# Recognition of a PucR helix-turn-helix domain by a minibinder

The target was a PucR C-terminal helix-turn-helix domain-containing protein from Paenibacillus, possibly represented here by a single domain.

Target sequence: MKQTGSLESFFDENIGSLLSYDREKSGQLLKTLKIYLAQSGSKQETAKELFIVRQTLYHRLDKISVLLGDDYMHPHKRIAIELALHGYEYMHGVIS

The starting design was a helical minibinder of 87 residues.

Starting sequence: GPPRKKMSAADEALDNALYPPDEDDLAAAAFAALPPPVQIARLRRGYRAMGRFIREKYGGPDNPEVRFLLTLNRPLYLRDVARVLAA

The largely helical site on the target combined nonpolar residues, such as L7, F10, I79 and L83, with charged ones, such as E13, K43, R54, R78 and E82.

All structures and outcomes here were computed, and none was measured in an assay. Each variant was made from the incumbent, the best design up to that point, and compared with it.

## 1. L69M and D80N

Changing L to M at position 69 and D to N at position 80 was predicted to reduce affinity. In binder helix 4, M69 still packed against target L7 and F10, but uncharged N80 lost the salt bridge to target R78, and the pose shifted. The missing charge was a plausible cause, although the changes were not separated.

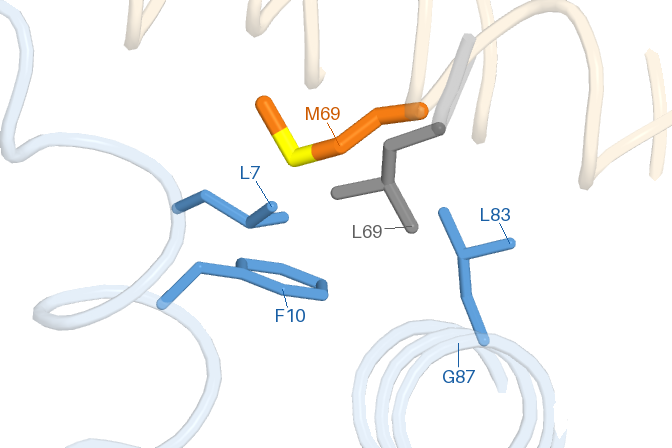
L69M beside target L7, F10, L83 and G87, with the old side chain gray, the new one orange and target residues blue. These views use one predicted model apiece and draw its polar contacts as dashes; the text goes by what most predictions agree on, which may be fewer bonds.

## 2. E65Q and V66I

The modeled complex suggested that E to Q at position 65, with V to I at position 66, loosened binding. In helix 4, Q65 kept the packing on target L7 and added hydrogen bonds to the S6 and L7 backbone, while position 66 remained without steady contact. However, the binder shifted, parting its D25 from target K43 and its Y47 from target I79. Those distant losses may have outweighed the local gain.

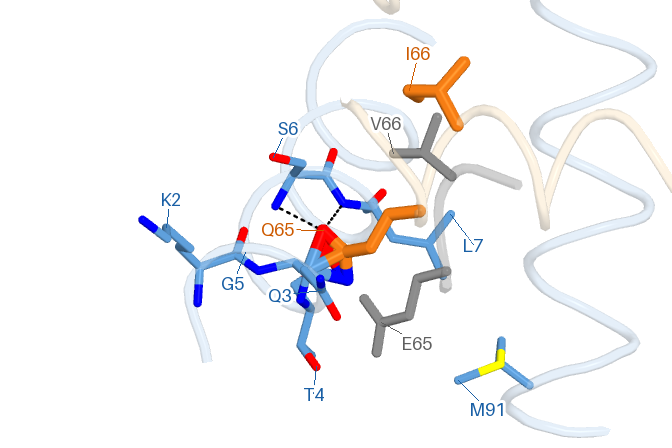
E65Q and V66I near target G5, S6 and L7.

## 3. D80E

The computed effect of D to E at position 80 was strongly unfavorable for binding. Binder D80 had paired with target R78 while lying near the like charge of E82. Glutamate preserves that charge, yet the variant had no reliable pose, suggesting little room for a longer acid.

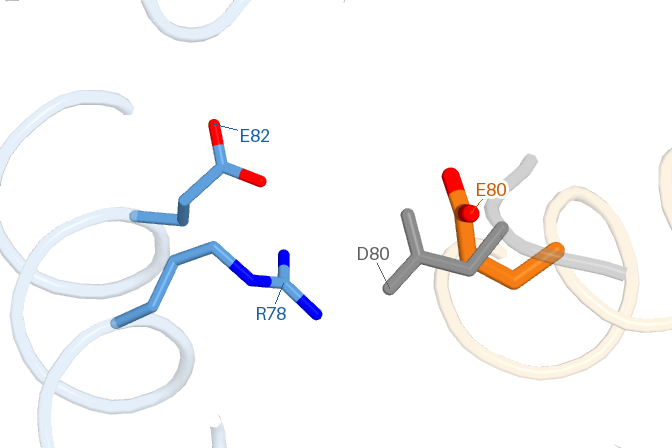
D80E, laid onto the earlier pose, with target R78 and E82.

## 4. F68D

Relative to the incumbent, F to D at position 68 seemed in the model to disfavor complex formation. The ring in binder helix 4 had rested against target Y90, whereas aspartate found no lasting partner. A small charged group probably could not replace the aromatic surface.

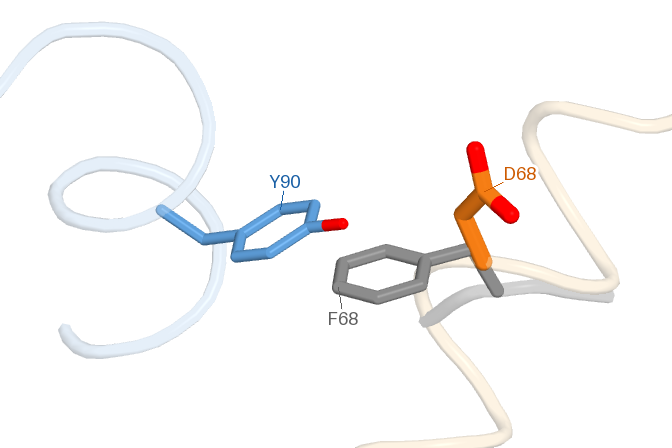
F68D beside target Y90.

## 5. L43S and E65L

Swapping L to S at position 43 and E to L at position 65 gave a much weaker predicted binder. In helix 3, L43 had grazed target R78 and I79, and serine made no steady contact. L65 reached target F10 as well as L7, but in a different pose. The added nonpolar contact did not rescue the pair.

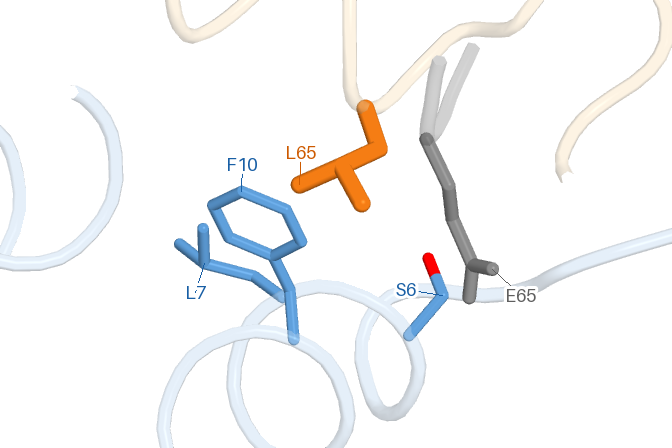
E65L with target S6, L7 and F10, the old binder laid onto the new pose.

## 6. M50L and E65V

M to L at position 50, with E to V at position 65, was predicted to reduce affinity sharply. M50 in binder helix 3 had packed against target I79 and A80, and E65 against target L7. Branched side chains may have fitted these places poorly, but no dependable pose emerged to show how.

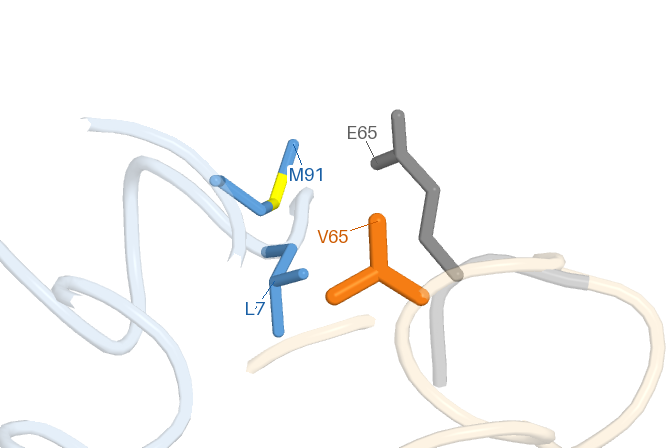
E65V, laid onto the earlier pose, with target L7 and M91.

## 7. L76H

Modeling indicated that L to H at position 76 loosened binding. From helix 4, leucine had covered target E82, L83 and H86; histidine retained only H86, and the pose shifted. A flat, polar ring apparently suited this patch less well.

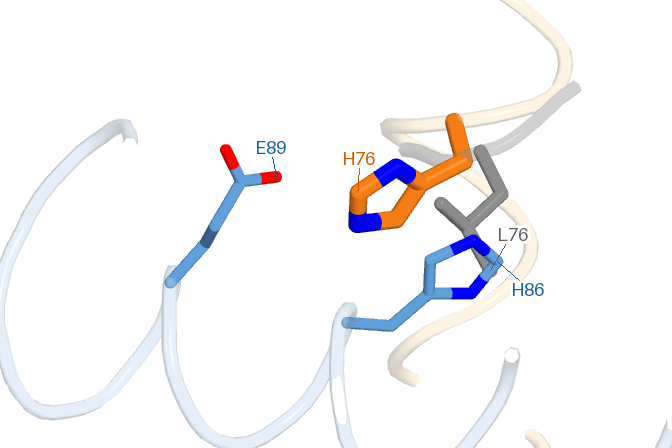
L76H with target H86 and E89, the old binder laid onto the new pose.

## 8. K57Y

For K to Y at position 57, the predicted effect on binding was strongly unfavorable. This helix 3 lysine had formed a salt bridge with target E13, whereas tyrosine merely brushed G5 and E13. The bridge from binder D80 to target R78 also disappeared. The site appeared to need a positive charge here.

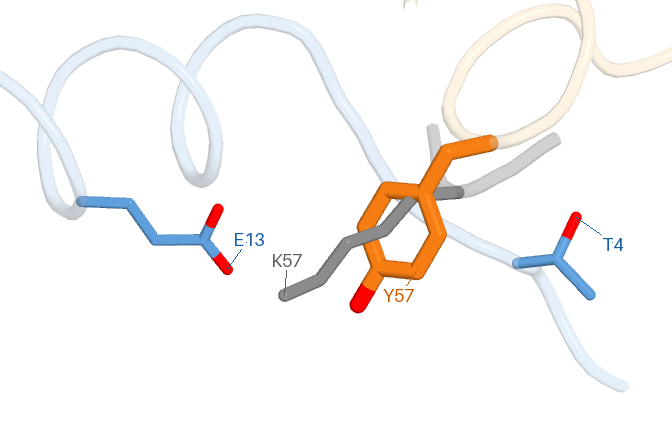
K57Y near target T4 and E13.

## 9. N63D and T71I

Together, N to D at position 63 and T to I at position 71 appeared in the model to favor complex formation. In the loop before helix 4, N63 had lacked a steady partner, but D63 hydrogen-bonded to target S6. Position 71 had no stable target contact in either form. A carboxylate is a good acceptor, making the new bond a plausible but unisolated explanation. This variant became the incumbent.

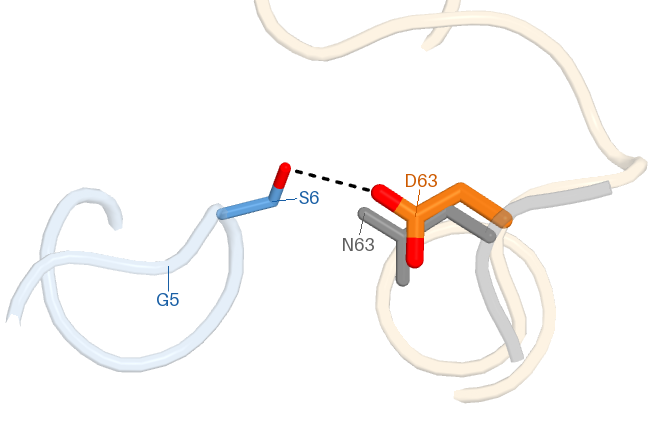
N63D beside target G5 and S6.

## 10. D11E

Exchanging D to E at position 11 left a much weaker predicted binder. Neither acid in helix 1 engaged the target steadily. Elsewhere, binder E12 gained a salt bridge to target K48, and binder L72 left target H86. These contacts did not explain so large a decline.

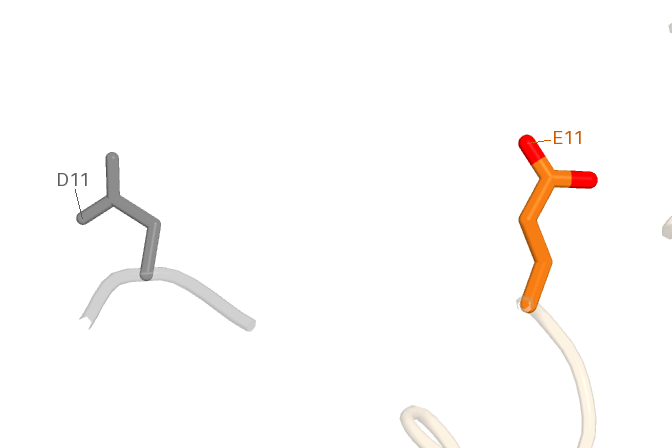
D11E, the old binder laid onto the new pose, with no target residue close enough to draw.

## 11. Y19F and E65R

Y to F at position 19, with E to R at position 65, greatly reduced predicted affinity. Loop residue F19 preserved the packing on target R54, Q55 and Y58 and added a backbone hydrogen bond to R54. R65 lost the hydrogen bonds that E65 made, in the incumbent, to the target's S6 and L7 backbone, and the pose shifted. Arginine's side chain cannot accept such bonds, which may have contributed.

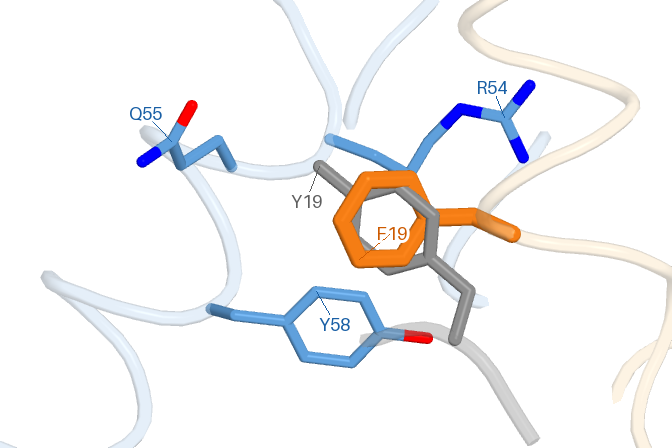
Y19F against target R54, Q55 and Y58.

## 12. I54L and R74E

The modeled complex suggested that I to L at position 54, with R to E at position 74, tightened binding. In helix 3, L54 kept the contact with target F10, while position 74 in helix 4 stayed without a steady partner. Binder L69 now also packed on target L83, perhaps reflecting a snugger nonpolar fit. Neither change could be credited alone, and both entered the incumbent.

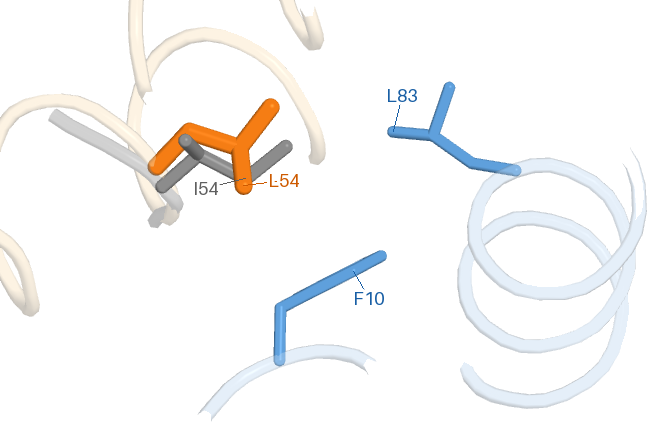
I54L beside target F10 and L83.

## 13. M50Q and L72A

The computed effect of M to Q at position 50 and L to A at position 72 was very unfavorable for binding. Binder M50 had spanned target F10, I79, A80 and L83; glutamine kept only I79. In helix 4, alanine scarcely reached target L83, where leucine had packed. The pose shifted, consistent with both changes stripping nonpolar surface from the same patch.

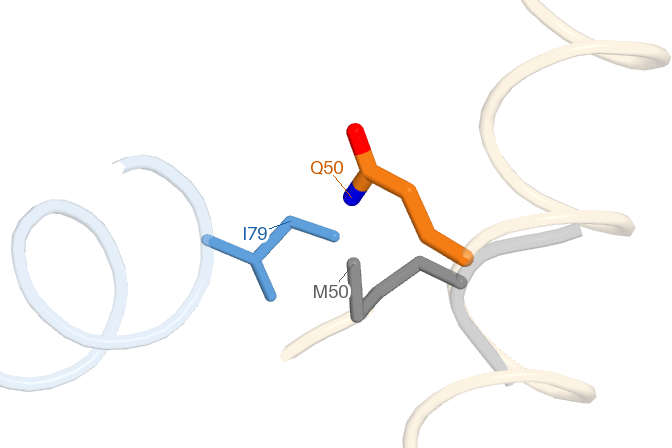
M50Q with target I79, the old binder laid onto the new pose.

## 14. D15S

Against the incumbent, D to S at position 15 was modeled as strongly disfavoring complex formation. The helix 1 aspartate had packed against target R54 and formed a salt bridge with it. Serine hardly reached R54, and the lost charge pairing probably accounted for the decline.

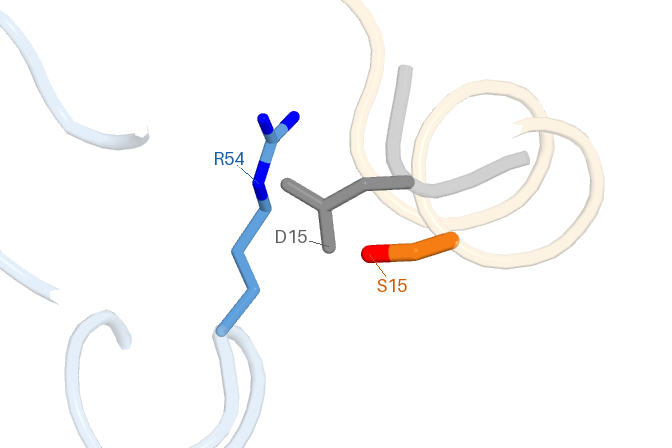
D15S with target R54, the old binder laid onto the new pose.

## 15. Y47M

Swapping Y to M at position 47 produced a far weaker predicted binder. The helix 3 tyrosine had packed on target I79, but methionine held no steady contact and the pose shifted. The broad, rigid ring may have helped seat the binder.

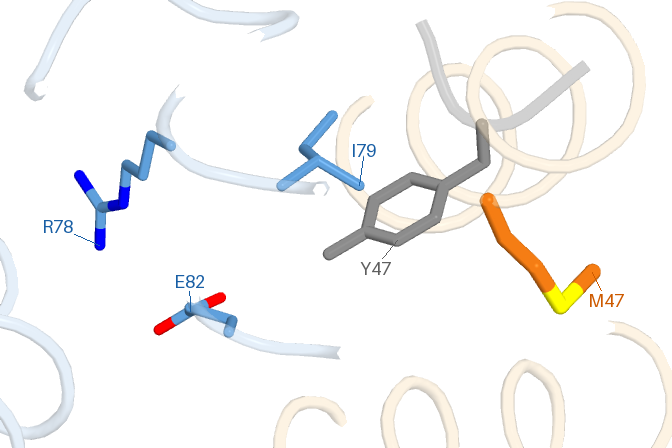
Y47M near target R78, I79 and E82.

## 16. D15Y and V66I

D to Y at position 15, with V to I at position 66, lowered predicted affinity. Binder Y15 only skimmed target R54, while I66 packed on target S6, which valine had just grazed. As with serine, an uncharged residue at position 15 forfeited the salt bridge, apparently costing more than the new packing returned.

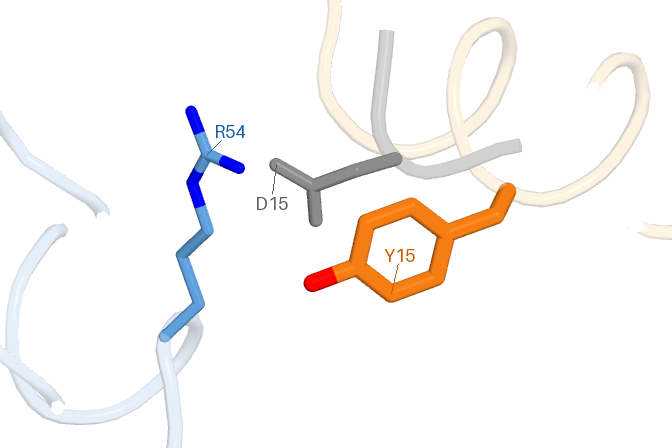
D15Y with target R54, the old binder laid onto the new pose.

## 17. F53E

Modeling suggested that F to E at position 53 tightened binding. The helix 3 phenylalanine had made only marginal contact with target F10, and the glutamate lay near target E13, a like charge. The contacts did not explain the gain, but the variant became the incumbent.

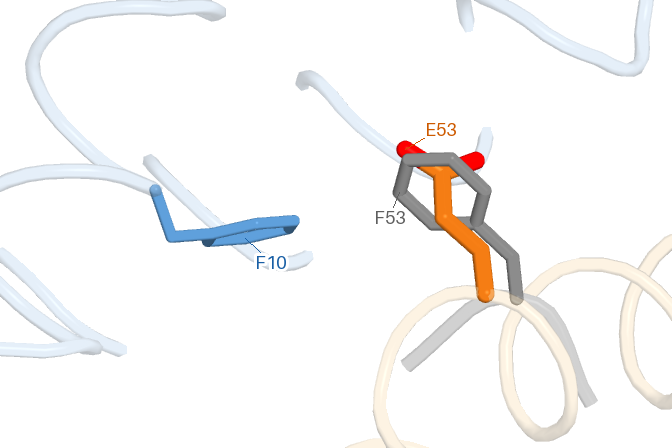
F53E near target F10.

## 18. D25Y and G59S

For D to Y at position 25 and G to S at position 59, the predicted effect on binding was unfavorable. In helix 2, Y25 traded a salt bridge with target K43 for packing on S42, and binder D22 lost K43 too. Loop residue S59 kept its backbone hydrogen bond to target S6 and added another through its side chain, seemingly too little compensation.

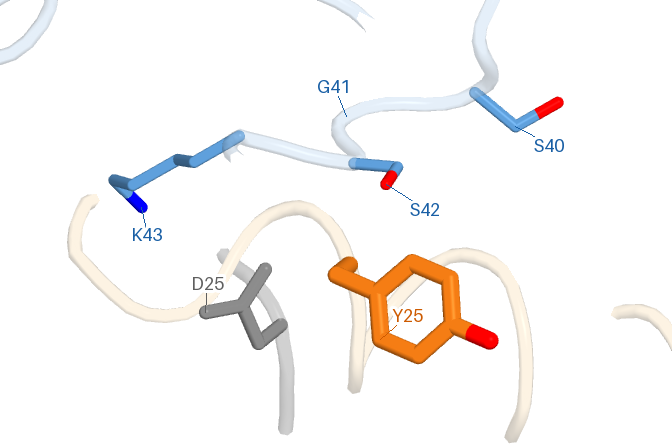
D25Y near target S40, G41, S42 and K43.

## 19. Y58M and R79Y

In the model, Y to M at position 58, with R to Y at position 79, strongly disfavored complex formation. Loop residue M58 still packed on target S6 and F10 but gave up S9 and the hydrogen bond to E13. In helix 4, Y79 lost arginine's salt bridge to target E82. Both changes removed polar links, and either may have mattered.

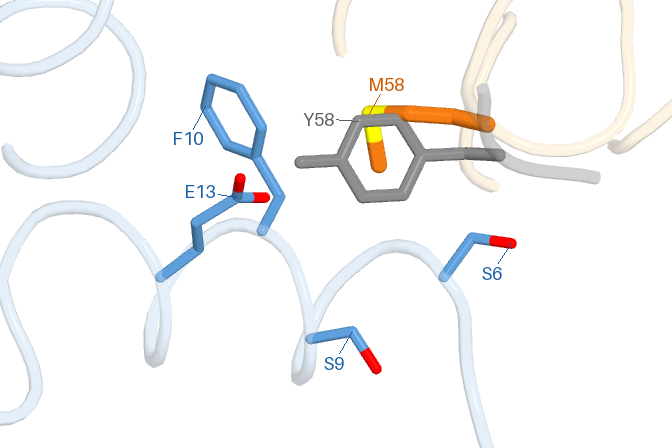
Y58M beside target S6, S9, F10 and E13.

## The final design and the target's preferences

The best design was variant 17, carrying F53E, I54L, N63D, T71I and R74E. Its modeled interface was confident, and it was predicted to bind far better than the starting design.

Final sequence: GPPRKKMSAADEALDNALYPPDEDDLAAAAFAALPPPVQIARLRRGYRAMGRELREKYGGPDDPEVRFLLILNEPLYLRDVARVLAA

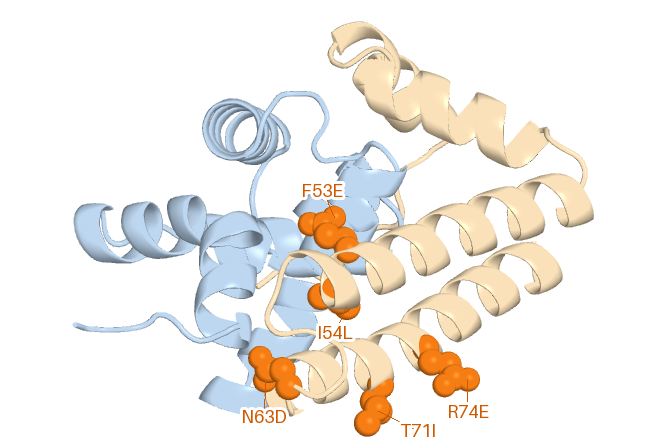
The final complex, with the target pale blue, the binder pale orange and side chains differing from the start as orange spheres.

The predictions favored nonpolar side chains at binder positions 50, 54, 69, 72 and 76, covering the patch around target L7, F10, I79 and L83. They favored aromatic rings at binder positions 47 and 68, against target I79 and Y90.

Around this core, they favored complementary charges: binder D15 for target R54, K57 for E13 and the short acid D80 for R78. Evidence from paired changes also supported binder D25 for target K43, R79 for E82, and hydrogen bonding from Y58 to target E13 and from D63 and E65 to the region of target S6. Binder E53 was preferred to phenylalanine for unclear reasons.

The modeled outcomes argued against trading salt bridges for uncharged contacts, making the core smaller or more polar, and lengthening the acids at binder positions 11 and 80.